Interviewer: The target is an SDR family NAD(P)-dependent oxidoreductase from Sphingomonadales.

Target sequence: MTKTIAITGGGEGLGRVLARRFAADGDRVILLGRTFAKVEAVAEELGEPHFAVQCDVTDPDSVRSAFKTIGEKCDRLDVLVNNAASYEPFELSDVTDSQLAATINTNLAGPILCAREALPLLQGGGHVVNVSSESVRLKFAMQWLYTATKAALEVCSEMWTRELEPQGVRSTVVQCGQMFDESKTGSTWPMEVAIKFMEENMKVGIDVRNRPLSHFKSVAEVFRAVIDTPPDVHLGIVTISGNRPSDGQTKGNS

Starting minibinder sequence: MTIEELVEKLKELATETIEAVDDGDKELALELFDEFKDIYAELIDKLPDLSYEDPVLSFDYSEEMKDLWFASSDKLGIVSFPFSIF

Predicted starting complex, target first:
């Protein structure tokens, strides 16, 4: 059951927790990230046979080079996790050309480029896992572009499923919800943007601070189940959201 | 540190952060909140293991500590999230 798994955005957040989980399960993990020092630190923590590859998913030459390096070190890739994303919120009147390009290229072009370059390594049983968001359903205020890119990625994944079936390659969407973040840094958005984000979401009935949350480690168990799905089963979209356990769930033995 | 020790430490740090703001020592308050965030990260990492034995207690701890996070950050006049927003 040892798998070779490539994870984009593997240097922090969900990607790092997935890397730790899969490594602990005995898989070989390849961490891709724009900032090599971040993914290198995770690979060093995990030890051999895990390794880091510098990869800016917005740069087609960087993606080609990264998957060439992977192909030189590995005979095949069993799983590609398209996890790298840009989440920055903005209003239409304020979006810069740079923010527009960064969001589209990171969240949509990037997963497409990575899937294309990984495809020769994925032949005969490979699996593309595309990280999406509950925002596709909930449509968080100020995240209209992020949401649009994730919805587009879901359509790509659905259409890839049919196109790639003759090659024995599956494609799955995992829609994630809000998760407790183990990062010390917290939010990276300017304070005035974060305040506006909370205010505008409240206007549409979303209380960002009081939604039920999941833990990254708990979500990692769902990803484990997705990548271990038997070859005769296809998972199109898996939807994850936070849950509030009740006293009825704590009765009985531990 | 045990989960219980982490929870008690977080309550202490939140109280000290709020007191430092009230005393006009915002630099100390920011240092204390930075330490709060370190301890919070350690707790959040451990809570999934507790959830197998007592999922309600594990959830209650995470929610209480989230409330302390927001009480502290609100007092500091900053916006800080203990979670990823997708």

Designer: All structures and binding effects here are predictions from modelled interfaces, not measurements.

Interviewer: What does Pro82→Arg do in the binder's C-terminal loop?

Designer: It is computed to be strongly unfavorable. Pro82 forms a backbone hydrogen bond with target Asp181, and its ring may hold the loop in shape. With arginine, no reliable bound arrangement emerges, so the cause is uncertain. Proline stays.

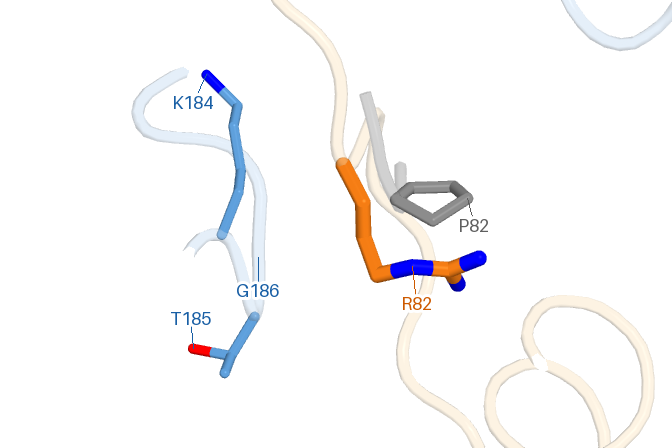
Pro82→Arg near target Lys184, Thr185 and Gly186, with the old side chain gray, the new one orange and target residues blue. Only one of the repeated predictions is pictured each time, with dashes for its possible hydrogen bonds; the description keeps to bonds found in a majority of the models.

Interviewer: And Tyr52→Lys, in helix 2?

Designer: That is computed to be neutral. A hydrogen bond to target Glu221 becomes a salt bridge, apparently an even trade. The starting sequence remains the working design.

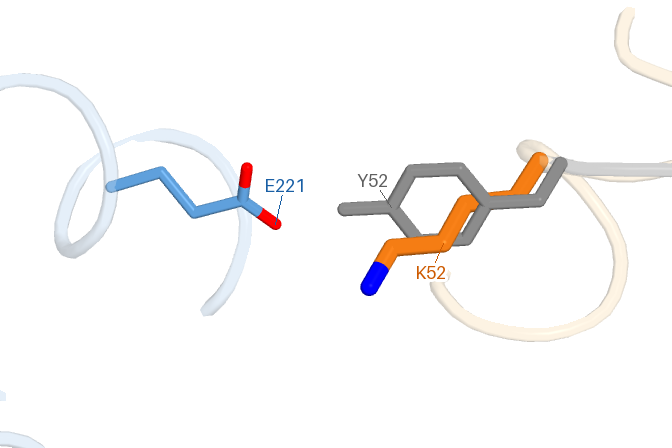
Tyr52→Lys beside target Glu221.

Interviewer: What about Ser84→Val, in the loop?

Designer: Predicted binding hardly changes. Valine keeps the backbone hydrogen bond to target Met179 and rests against Tyr87, Met179 and Phe216, but lacks serine's hydroxyl for bonding to Asp181. The nonpolar contact may just offset that loss. Serine is retained.

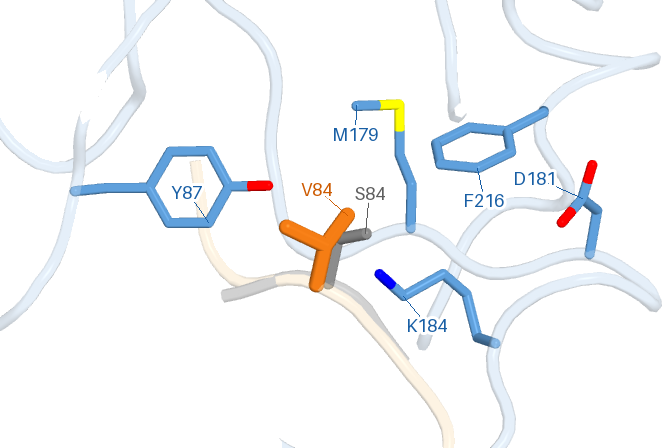
Ser84→Val with target Tyr87, Met179, Asp181, Lys184 and Phe216.

Interviewer: How does its neighbor respond to Phe83→Trp?

Designer: The computed effect is negligible, so phenylalanine stays. Both rings lie against target Val208 and Leu213, while tryptophan loses the contact with Arg209. The site seems to accept a larger aromatic without rewarding it.

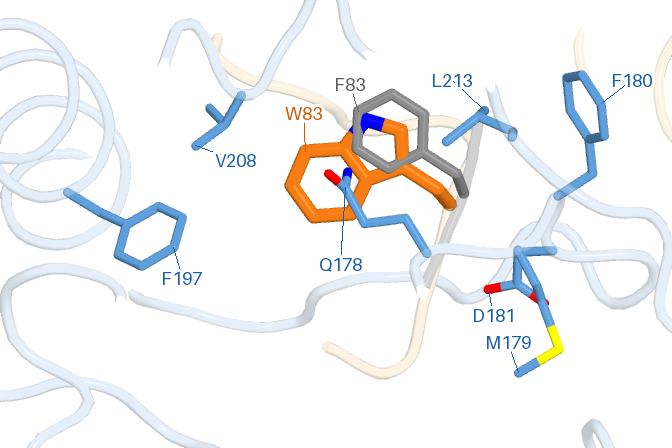
Phe83→Trp among target residues including Phe197, Val208 and Leu213.

Interviewer: What happens with Pro48→Ile, in helix 2?

Designer: This variant is computed to be level with the working design and is set aside. Isoleucine meets target His215 and Lys217 just as proline does, although binder Ile44 loses its backbone hydrogen bond to His215.

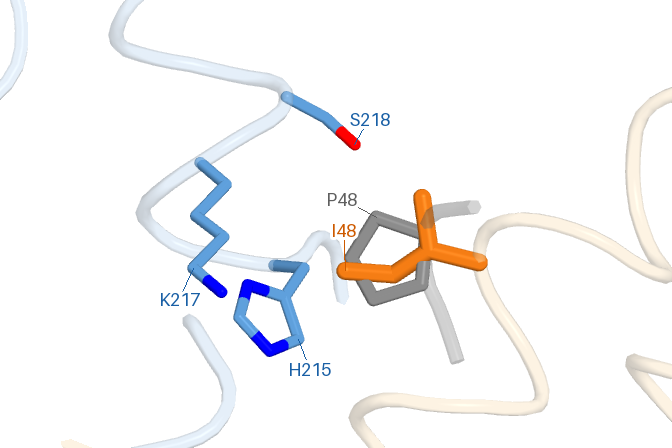
Pro48→Ile near target His215, Lys217 and Ser218.

Interviewer: And Ala41→Tyr, in the same helix?

Designer: No appreciable change is predicted. Alanine touches target Glu182, whereas tyrosine reaches Asp181 and Lys184. Binder Asp38 and Ile44 each give up a contact and Ser84 loses its bond to target Asp181, which may cancel any gain. Alanine remains.

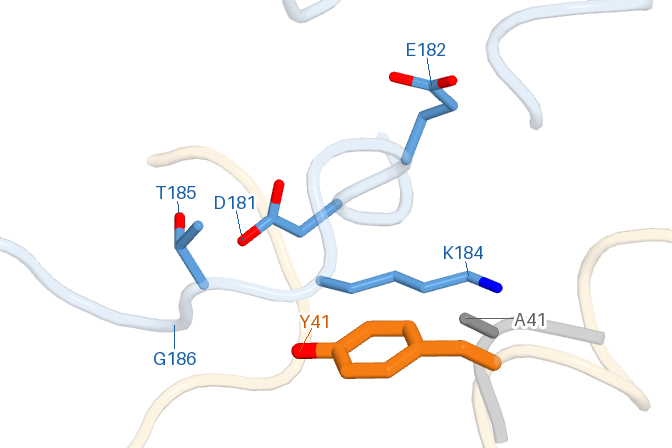
Ala41→Tyr beside target residues including Asp181, Glu182 and Lys184.

Interviewer: What does Ile85→Val do in the loop?

Designer: It is computed to be neutral and is not adopted. Valine still reaches target Phe197, suggesting that isoleucine's extra carbon is dispensable for this hydrophobic contact.

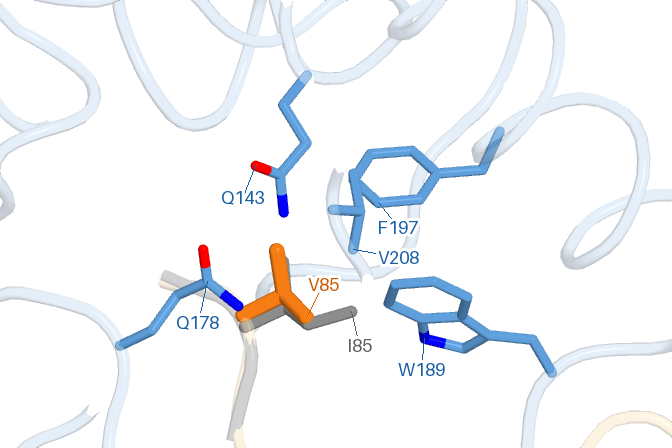
Ile85→Val among target residues including Trp189 and Phe197.

Interviewer: How about Tyr52→Arg?

Designer: Again, predicted binding is about the same. Like lysine, arginine replaces the hydrogen bond to target Glu221 with a salt bridge. Charge pairing seems to offer no advantage here, and tyrosine stays.

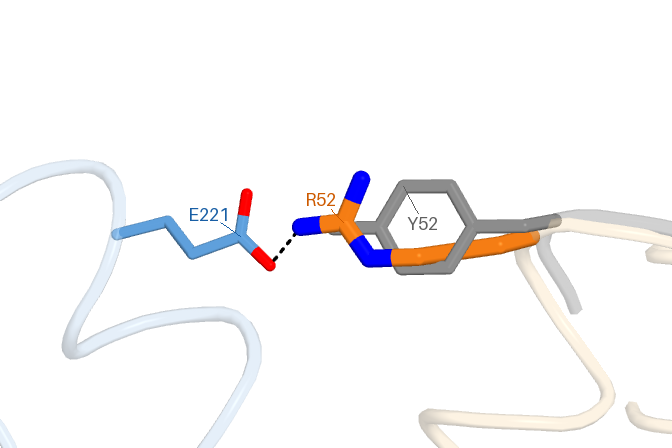
Tyr52→Arg beside target Glu221.

Interviewer: What follows from Asp34→Asn, in helix 2?

Designer: The substitution is computed to make little difference. Uncharged asparagine has no lasting target partner, and the salt bridges from binder positions 34 and 38 to target Lys184 both disappear. Either they contribute little, or binder Lys37 compensates by engaging target Thr185. The working design is unchanged.

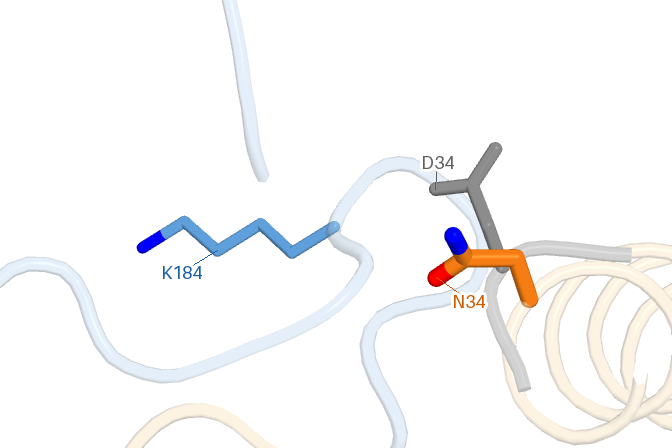
Asp34→Asn near target Lys184.

Interviewer: And Pro48→Gly?

Designer: That is computed to be favorable, and it becomes the working design. Glycine only grazes target His215 and Lys217, where proline sat snugly. Binder Asp49 now forms a salt bridge with target Lys217, and binder Ser51 hydrogen-bonds to target Ser218. These accompany the loss of binder Leu47's contact and the hydrogen bonds from Ile44 and Tyr52.

Since isoleucine also removes the proline ring without helping, the gain plausibly comes from glycine's small size or flexibility, which could let its neighbors settle against the target.

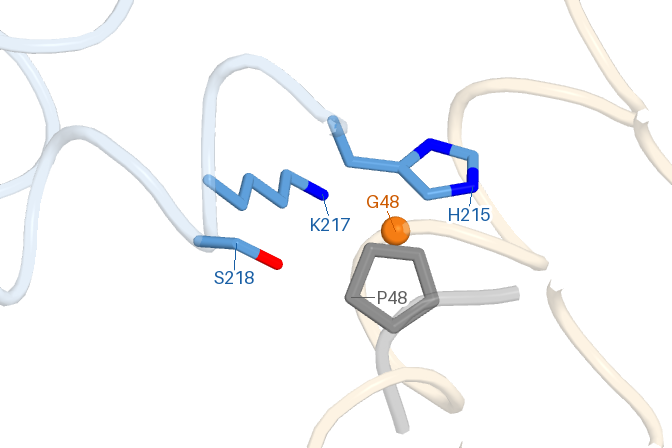
Pro48→Gly near target His215, Lys217 and Ser218.

Interviewer: With Gly48 in place, what does Pro55→Lys do in helix 3?

Designer: It is computed to be unfavorable, so proline is kept. Its compact ring sits against target Pro245, while lysine only brushes that residue and Ser218. A flexible, charged chain is probably a poor substitute at this small nonpolar contact.

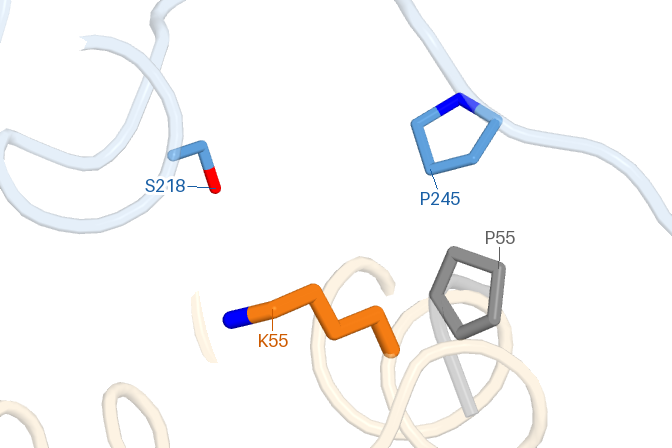
Pro55→Lys near target Ser218 and Pro245.

Interviewer: What about Ile85→Leu?

Designer: The prediction shows no real shift. In the working design, isoleucine contacts target Trp189 and Phe197, and leucine keeps both while adding Gln178. Together with the valine result, this suggests tolerance for different branched hydrophobic side chains. Isoleucine stays.

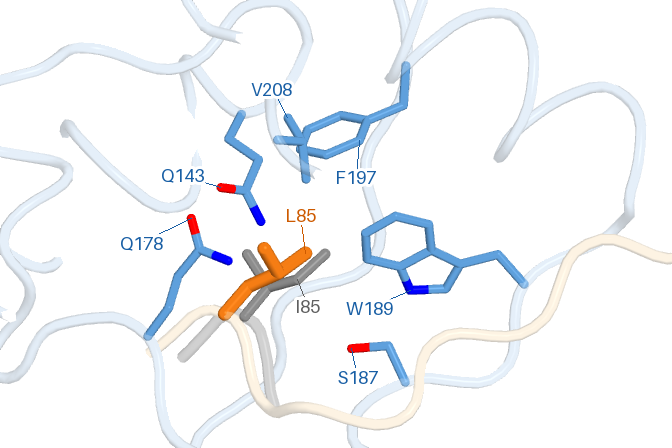
Ile85→Leu among target residues including Gln178, Trp189 and Phe197.

Interviewer: How does Ser62→Glu fare in helix 3?

Designer: The computed effect is unfavorable, and serine remains. Both residues touch target Phe180 and hydrogen-bond to His215, but glutamate also presses against that histidine. Meanwhile, binder Ile44 and Asp49 lose packing contacts and Ser51 loses its hydrogen bond, though Tyr52 regains one. The longer, charged side chain may crowd the site and disturb helix 2.

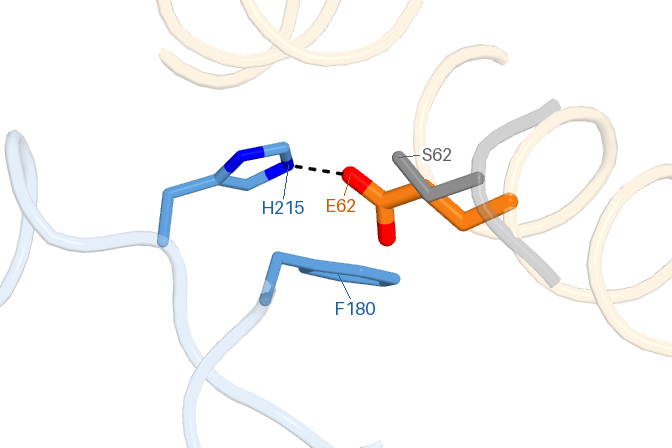
Ser62→Glu beside target Phe180 and His215.

Interviewer: And Phe59→Tyr, one helical turn away?

Designer: This one is computed to be favorable and joins Gly48 in the working design. Phenylalanine lies against target Arg244 and Pro245. Tyrosine keeps those contacts, adds Phe180 and Leu213, and hydrogen-bonds to the Leu213 backbone. Binder Glu63 also gains a salt bridge with target Arg244, while binder Ser58 loses a hydrogen bond to target His215. The added hydroxyl probably helps by anchoring the ring without sacrificing its packing.

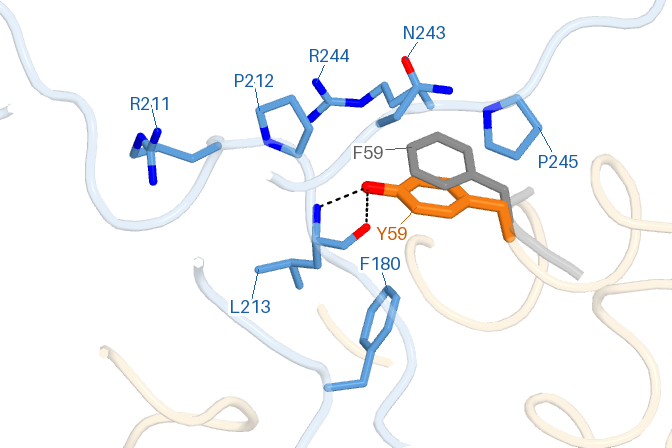
Phe59→Tyr among target residues including Phe180, Leu213, Arg244 and Pro245.

Interviewer: What does Asp45→Lys do in helix 2?

Designer: The charge reversal is computed to be unfavorable. Aspartate sits near the like-charged target Glu182, but has a salt bridge and a backbone hydrogen bond with target Lys217. Lysine loses both and merely leans on Glu182, and binder Asp49 also loses its packing against Lys217. Pairing with Lys217 appears to outweigh relief of the repulsion, so aspartate stays.

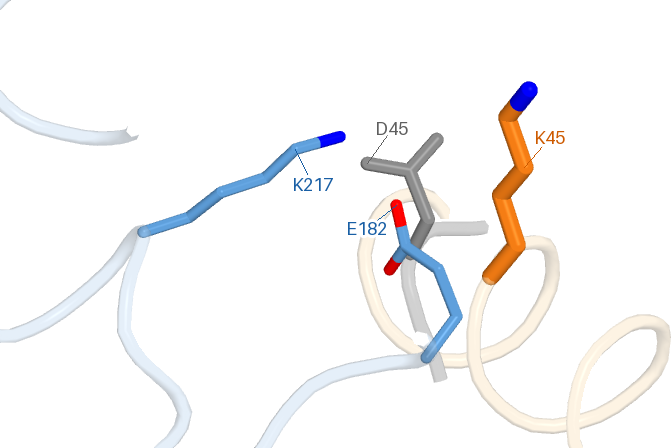
Asp45→Lys with target Glu182 and Lys217.

Interviewer: What about Tyr52→Lys, now alongside Gly48 and Tyr59?

Designer: It is computed to be neutral here too. Tyrosine now simply rests against target Glu221, and lysine makes a salt bridge there, perhaps too exposed to water to add much. Tyrosine is retained.

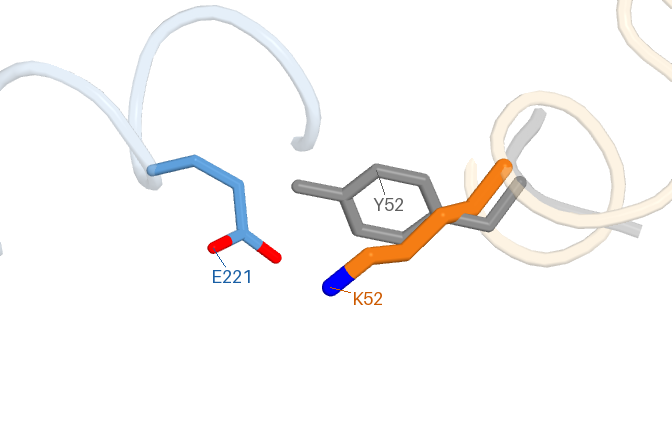
Tyr52→Lys beside target Glu221.

Interviewer: Which design is best overall?

Designer: The one carrying Pro48→Gly and Phe59→Tyr. It is computed to be far more favorable than the start, and its interface is predicted with confidence.

Final sequence: MTIEELVEKLKELATETIEAVDDGDKELALELFDEFKDIYAELIDKLGDLSYEDPVLSYDYSEEMKDLWFASSDKLGIVSFPFSIF

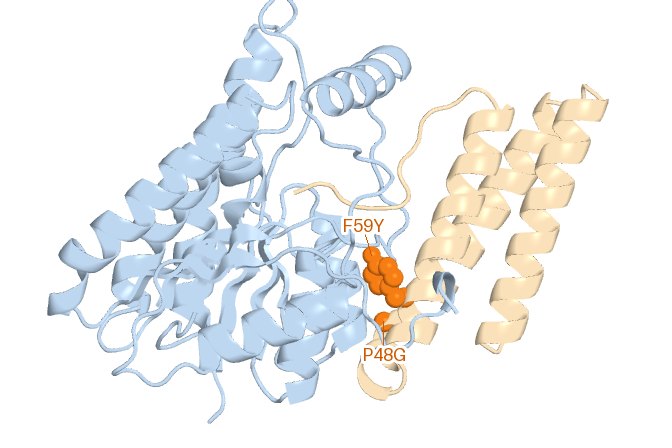
The whole final complex, with the target pale blue, the binder pale orange and side chains that differ from the start as orange spheres.

Interviewer: What does this target want from a binder?

Designer: The predictions favor a hydrophobic loop supported by two helices. In the loop, binder Val79 and Phe81 cover the target surface around Ala194 and Met198, and Phe86 lies by target Tyr87, Cys176 and Met179, although none of these three binder positions is varied. Proline is favored over arginine at 82. Position 83 accepts either aromatic tested, 84 serine or valine, and 85 a branched hydrophobic residue against target Phe197.

In helix 2, they favor glycine at 48 and acidic residues at 45 and 49 facing target Lys217. In helix 3, they favor proline at 55 against target Pro245, tyrosine at 59 reaching the target's Leu213 backbone, and a small polar serine at 62 beside target His215.

Extra bulk at 41 and positive charge at 52 bring no predicted benefit. The substitutions to avoid are lysine at 45 or 55, glutamate at 62 and, above all, arginine at 82.